# A nanobody against an Azospirillum response regulator

A proline in a surface loop marks the site on this target, a response regulator from Azospirillum (the sequence may cover just one domain). Beside it lie a methionine and helices bearing leucine, glutamates and an arginine. The binder is a 115-residue nanobody, numbered sequentially along the chain rather than by an antibody scheme.

Target: MPIRVLIIEDEPLIVLDLKAILGELGCEVAAVAGTAEEALEAAGRERLDLILADIRLPGPMDGIDAVKAIQARARIPVLFVTGNWRELRDRGLPDAMAIGKPYLPSVLRQAIQTVMGQTVTGNGR

Starting nanobody: QVQLQESGGGLVQAGGSLRLSCAASGSISGVSSVTWYRQAPGKQREWVATMLKSGILYYASSVEGRFTLSRDNAKNTVYLQMNSLKPEDTAVYYCNLYKDKTHYWGQGTQVTVSS

Folding the sequences together gives this model.
Amino acid sequence: MPIRVLIIEDEPLIVLDLKAILGELGCEVAAVAGTAEEALEAAGRERLDLILADIRLPGPMDGIDAVKAIQARARIPVLFVTGNWRELRDRGLPDAMAIGKPYLPSVLRQAIQTVMGQTVTGNGR
Amino acid sequence: QVQLQESGGGLVQAGGSLRLSCAASGSISGVSSVTWYRQAPGKQREWVATMLKSGILYYASSVEGRFTLSRDNAKNTVYLQMNSLKPEDTAVYYCNLYKDKTHYWGQGTQVTVSS
């Protein structure tokens, strides 16, 4: 079964690049969301195994808000594509996996493999 | 163009309840989402809860189990029922409708929870 991915990203060229790398990994892009609202819609409609999320999005909700809302309903692994790990920590996601832009495809591939191997449990200290 | 008016705020003791209303000037049956935000003085605006067009509901962890979104399409009104209120819920609450790729905002309603 292919890994089903939600991409939360508003820049079309980055979305295209992420799709290409995910395709090489045998992942399925279940949805692309350019706003937090679109991300919430997709997460409520689709079975998802992984979220790739940018922090900055147009509109009043950002990628951190979207991820927090989704994770309140379902435990889905998340990889942030951002260099702003301080903001993740300060906003209550200190253990979030993140990679910066620009990224090498090999770095993204490795980060995805790491996140998918680290399943969040009910006793996750 | 859609105009929003929040109401129902006020002063309440901790543990009390309030129901906020967000009345729209037009139909809300076709909006993509309805979201409540809040902002305490000197703090960033905080997401509180969202209702999608599909009826799916999302709540911030800080309000989960205490706040409930609902809507009345006939009255073009969205409600936020706030129970078990805490002093940290004190803020101006804003309603936001997302329709046709546009965000519409109300002017806000003050909620003050005394200890």

Every structure and binding outcome here is computed rather than measured.

At the start, the nanobody's framework residues Tyr37, Trp47 and Trp105, with His103 of CDR3, gather around the target's Pro60 and Met61. CDR2 lies against the target helix carrying Leu40, Glu41 and Gly44, and also reaches Arg73. Each mutant is built on the baseline, the best design so far, and compared with it. Substitutions are always in the nanobody.

## 1. Leucine 57 to aspartate, histidine 103 to lysine

The binder with leucine 57 to aspartate and histidine 103 to lysine is predicted to underperform the baseline badly. Leu57 in CDR2 hydrogen-bonds through its backbone to the target's Arg73, and His103 rests against target Pro60. The mutant cannot be placed reliably on the target. Losing a flat ring beside the proline may hurt, but the two substitutions cannot be separated.

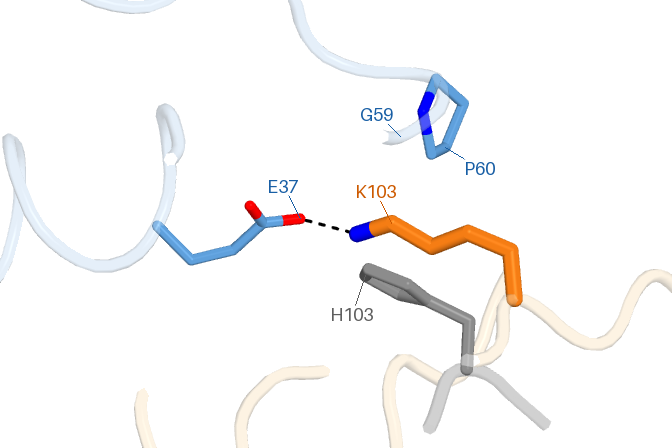
Histidine 103 to lysine near target Glu37, Gly59 and Pro60, with the old side chain gray, the new one orange and target residues blue. In every panel, a dashed line is a polar contact in that particular model; the text counts only contacts that most of the models share.

## 2. Histidine 103 to tyrosine

Predicted binding under histidine 103 to tyrosine is preserved. The larger ring keeps the contact with target Pro60, adds Gly59 and Glu37, and hydrogen-bonds to that glutamate. Meanwhile the nanobody's Tyr37 loses target Met61, which may offset the gains. The baseline keeps histidine.

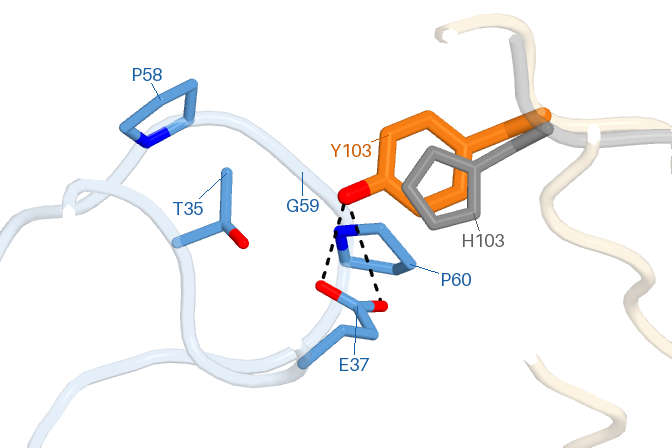
Histidine 103 to tyrosine, with target Glu37, Gly59 and Pro60.

## 3. Serine 54 to tyrosine

The computed effect of serine 54 to tyrosine on binding is detrimental. Neither side chain at this CDR2 position makes lasting contact with the target, so the added bulk buys nothing. Nanobody Tyr37 again loses target Met61, but that also happens in the neutral second mutant, so the contacts leave this decline unexplained.

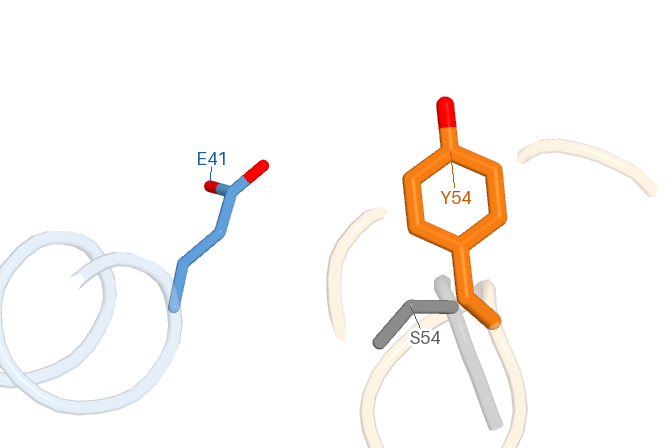
Serine 54 to tyrosine, with target Glu41.

## 4. Tyrosine 58 to valine

Incorporating tyrosine 58 to valine is expected to reduce affinity sharply. Tyr58 in CDR2 lies against the target's Leu40, Ala69, Ile70 and Arg73, and hydrogen-bonds to the backbone of Leu40 and Gly44. With valine, no convincing complex emerges. Although hydrophobic, valine is probably too short to span these helices.

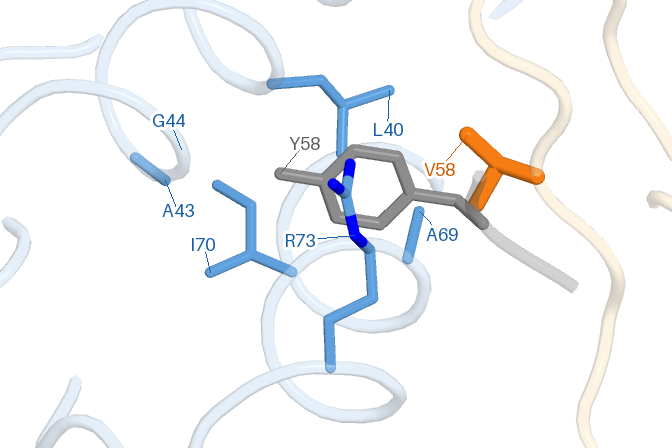
Tyrosine 58 to valine among target Leu40, Gly44, Ala69, Ile70 and Arg73.

## 5. Tyrosine 58 to serine

The binder with tyrosine 58 to serine falls far below the baseline in predicted binding, and its position on the target is again uncertain. Serine has a hydroxyl, but holds it close to the main chain. The ring presumably both fills the space and carries its hydroxyl out to the target backbone.

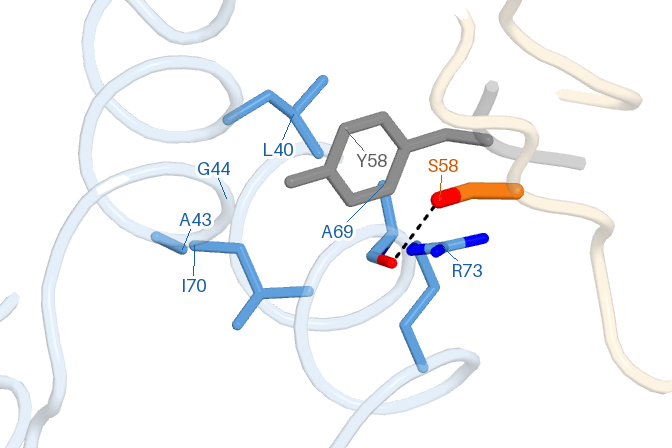
Tyrosine 58 to serine among target Leu40, Gly44, Ala69, Ile70 and Arg73.

## 6. Leucine 52 to lysine, tyrosine 98 to phenylalanine

Modelled binding under leucine 52 to lysine and tyrosine 98 to phenylalanine is severely impaired. In the baseline, Leu52 of CDR2 covers target Leu40 and Glu41, while Tyr98 of CDR3 leans on target Glu37. The mutant has no dependable binding arrangement. A charge against Leu40 could be costly despite the neighbouring glutamate, though the lost tyrosine hydroxyl may also contribute.

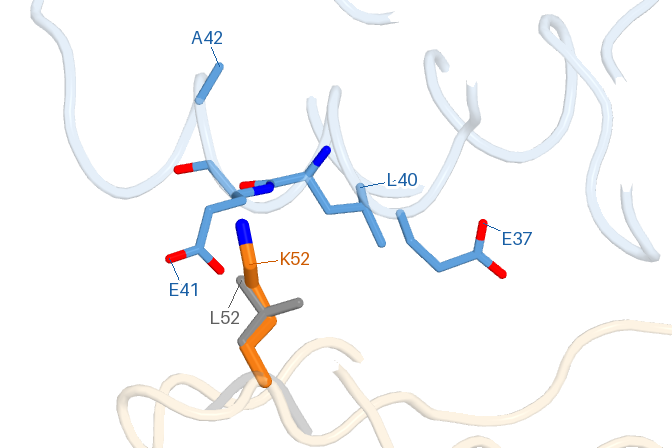
Leucine 52 to lysine, laid onto the earlier design's pose, near target Glu37, Leu40 and Glu41.

## 7. Serine 32 to arginine

The effect of serine 32 to arginine on predicted binding is favorable. Ser32 in CDR1 has no stable contact with the target, whereas arginine lies along target Glu41 and forms a salt bridge with it. A long, positive side chain seems well suited to this acidic helix face. This mutant becomes the baseline.

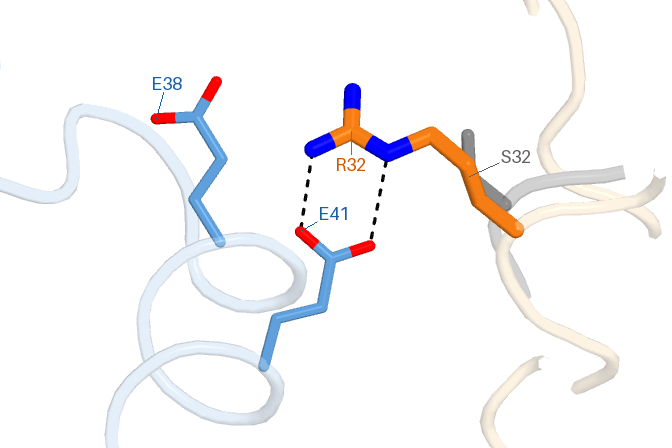
Serine 32 to arginine, with target Glu38 and Glu41.

## 8. Threonine 50 to serine

Incorporating threonine 50 to serine is predicted to cut affinity steeply. Thr50 in CDR2 sits against target Leu40, while serine only grazes Leu40 and Met61. The difference is a single methyl group, whose removal probably leaves a gap in the hydrophobic middle of the interface.

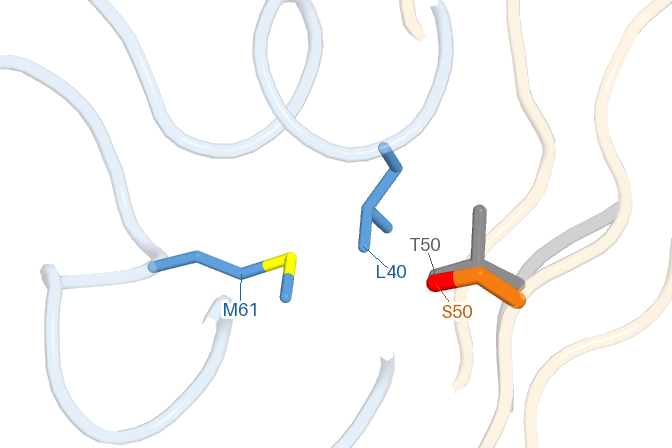
Threonine 50 to serine, with target Leu40 and Met61.

## 9. Tyrosine 59 to phenylalanine

The binder with tyrosine 59 to phenylalanine is expected to match the baseline. Either ring at this CDR2 position merely brushes target Ala72, so the hydroxyl appears dispensable. Neighbouring Tyr58 loses target Ile70 without evident cost. Tyr59 stays.

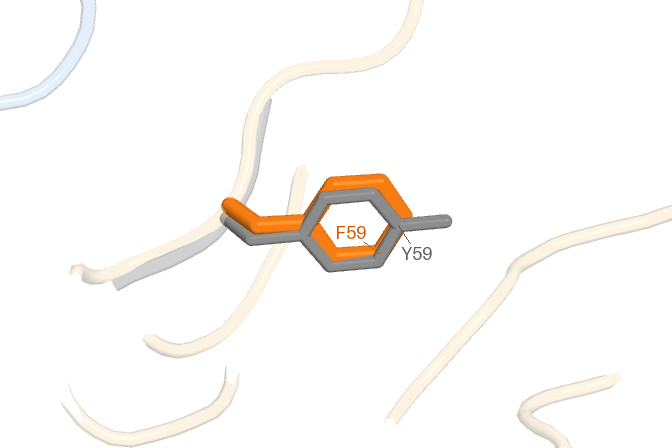
Tyrosine 59 to phenylalanine, with no target residue close enough to draw.

## 10. Tyrosine 58 to phenylalanine

Computed binding under tyrosine 58 to phenylalanine is impaired. The ring still meets target Leu40, Ala69, Ile70 and Arg73, but the hydrogen bond to the Leu40 backbone disappears. The loss is milder than with valine or serine, suggesting that the ring does much of the work and the hydroxyl adds to it.

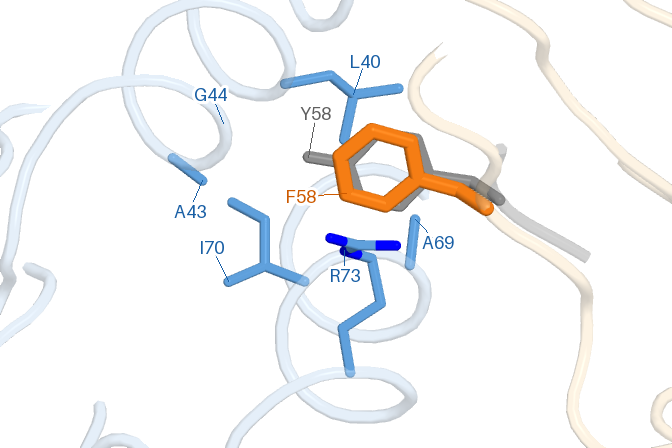
Tyrosine 58 to phenylalanine among target Leu40, Ala69, Ile70 and Arg73.

## 11. Arginine 32 to aspartate, leucine 52 to proline

The predicted effect of arginine 32 to aspartate with leucine 52 to proline is strongly detrimental. Asp32 loses the salt bridge to target Glu41 and brings negative charge toward an acidic surface. Pro52 still touches target Leu40 and Glu41, but may strain CDR2. Either could be responsible. New contacts, from nanobody Ser33 to target Glu37 and from the nanobody's Ser54 backbone to Glu41, do not compensate.

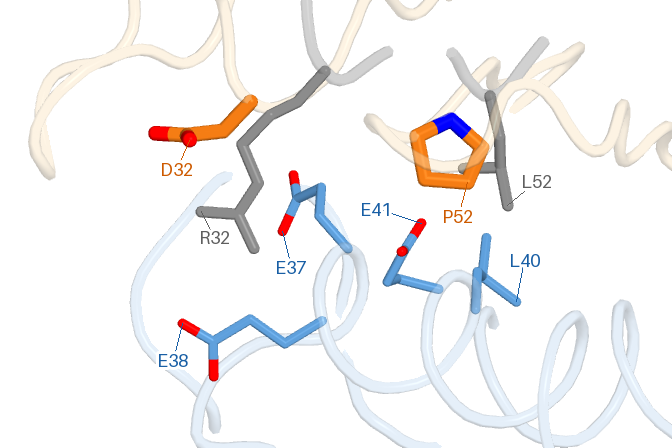
Arginine 32 to aspartate and leucine 52 to proline, with target Glu37, Glu38, Leu40 and Glu41.

## 12. Valine 31 to alanine

Incorporating valine 31 to alanine is not expected to alter affinity. Neither residue engages the target consistently, so trimming this CDR1 side chain takes nothing from the interface. The baseline retains valine.

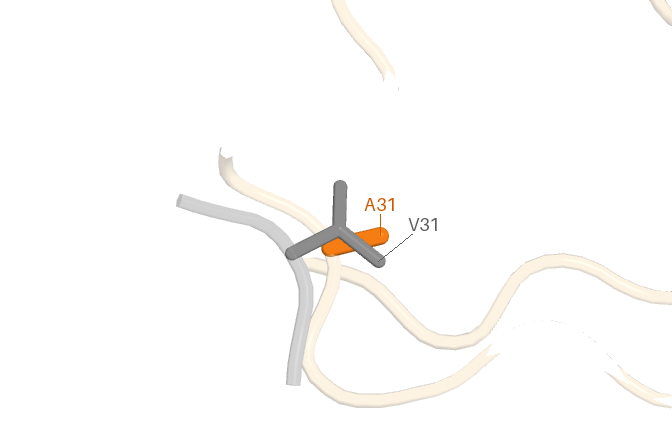
Valine 31 to alanine, with no target residue within drawing range.

## 13. Isoleucine 28 to threonine

The binder with isoleucine 28 to threonine is predicted to outbind the baseline. Neither residue at this CDR1 position holds a contact with the target, so the contacts offer no explanation. An indirect effect on loop shape is possible. Thr28 joins Arg32 in the baseline.

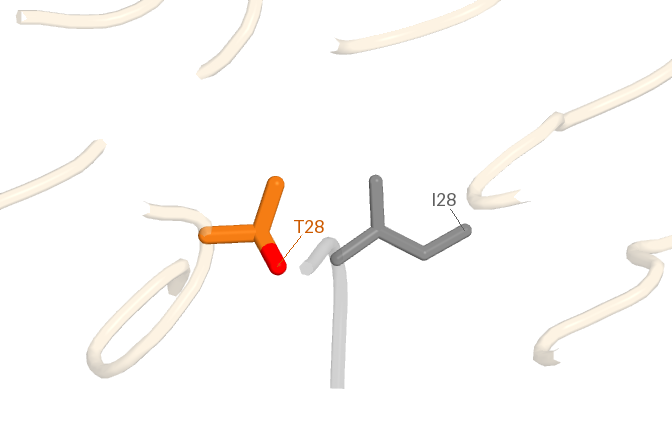
Isoleucine 28 to threonine, with the old binder laid onto the new pose and no target residue near enough to draw.

## 14. Serine 33 to valine

Modelled binding under serine 33 to valine is about unchanged. Ser33 in CDR1 only skims target Glu37, while valine presses against both Glu37 and Glu41. Extra contact need not help: covering carboxylates with a nonpolar group may cost as much as it gains. Valine is not carried forward.

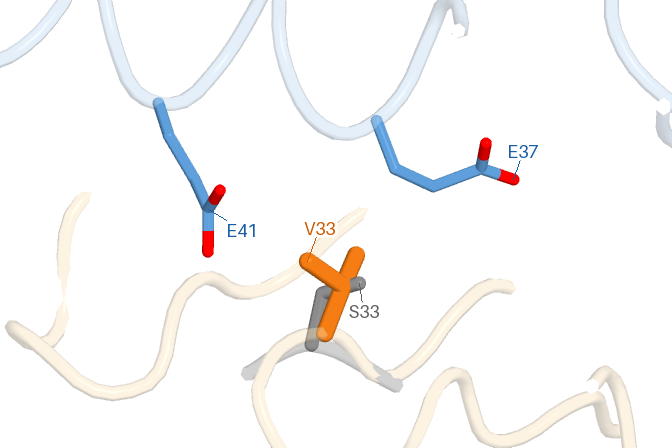
Serine 33 to valine, with target Glu37 and Glu41.

## 15. Asparagine 96 to tyrosine

The effect of asparagine 96 to tyrosine on computed binding is highly detrimental. Tyrosine turns a glancing CDR3 contact with target Pro60 into a firm one. However, nanobody Tyr98 loses target Glu37, and nanobody His103 loses both Glu37 and Pro60. The bulky ring appears to crowd its neighbours off the target.

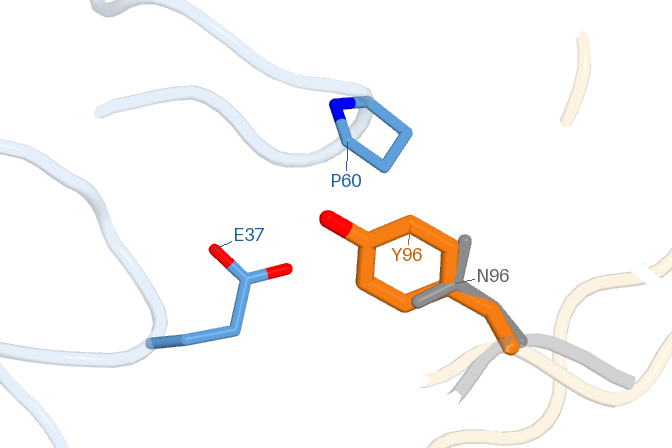
Asparagine 96 to tyrosine, with target Glu37 and Pro60.

## 16. Serine 33 to alanine, aspartate 100 to glutamate

Incorporating serine 33 to alanine and aspartate 100 to glutamate is predicted to boost affinity. Ala33 settles against target Glu37, while position 100 in CDR3 has no persistent target contact before or after. Nanobody Thr35 and Asn96 now meet target Pro60, and nanobody Trp47 gains target Asp65. Contacts from nanobody Tyr37, Ile56 and Leu57 to target Met61, Gly44 and Arg73, respectively, are lost. This suggests a small shift in seating, which cannot be assigned to either substitution alone. Both are kept.

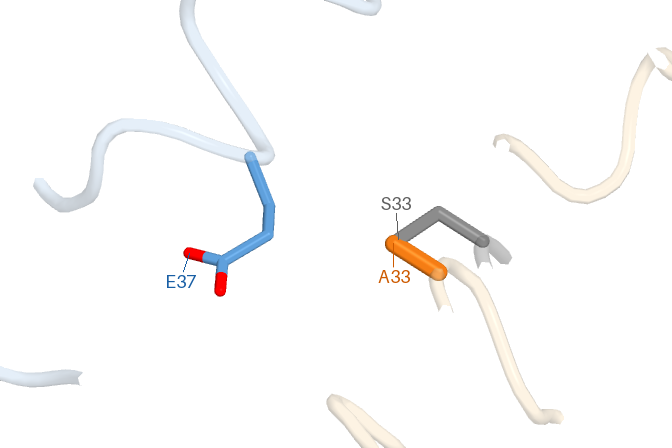
Serine 33 to alanine, with target Glu37.

## What this target wants from a binder

The best design carries Thr28, Arg32, Ala33 and Glu100. It is predicted to bind far better than the starting nanobody, with a confidently modelled interface.

Final nanobody: QVQLQESGGGLVQAGGSLRLSCAASGSTSGVRAVTWYRQAPGKQREWVATMLKSGILYYASSVEGRFTLSRDNAKNTVYLQMNSLKPEDTAVYYCNLYKEKTHYWGQGTQVTVSS

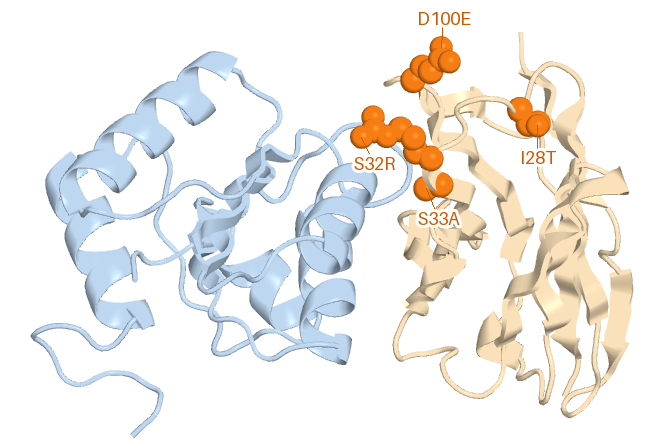
The whole final complex, with the target pale blue, the binder pale orange and side chains that differ from the start as orange spheres.

The predictions favor close, uncharged coverage of the target's Leu40 by nanobody Thr50, Leu52 and Tyr58. Position 50 seems to need its methyl group. Position 58 needs a ring, preferably tyrosine, although its backbone hydrogen bonds are not seen in the final model.

Around the target's Pro60, the models favor the nanobody's Tyr37, Trp105 and a histidine or tyrosine at 103, with compact Thr35 and Asn96 alongside. Nanobody Trp47 covers target Met61, Asp65 and Ala69.

At the acidic helix face, they favor positive charge and hydrogen-bond donors. In the final model, nanobody Arg32 forms salt bridges with target Glu38 and Glu41, and nanobody Lys101 pairs with Glu38. Nanobody Tyr98 and His103 hydrogen-bond to target Glu38 and Glu37, respectively.

The predictions argue against shrinking nanobody positions 50 or 58 and against adding a bulky ring at 54 or 96. Aspartate at 32 or 57, lysine or proline at 52, phenylalanine at 98 and lysine at 103 are suspect too, though each appears only in a paired substitution.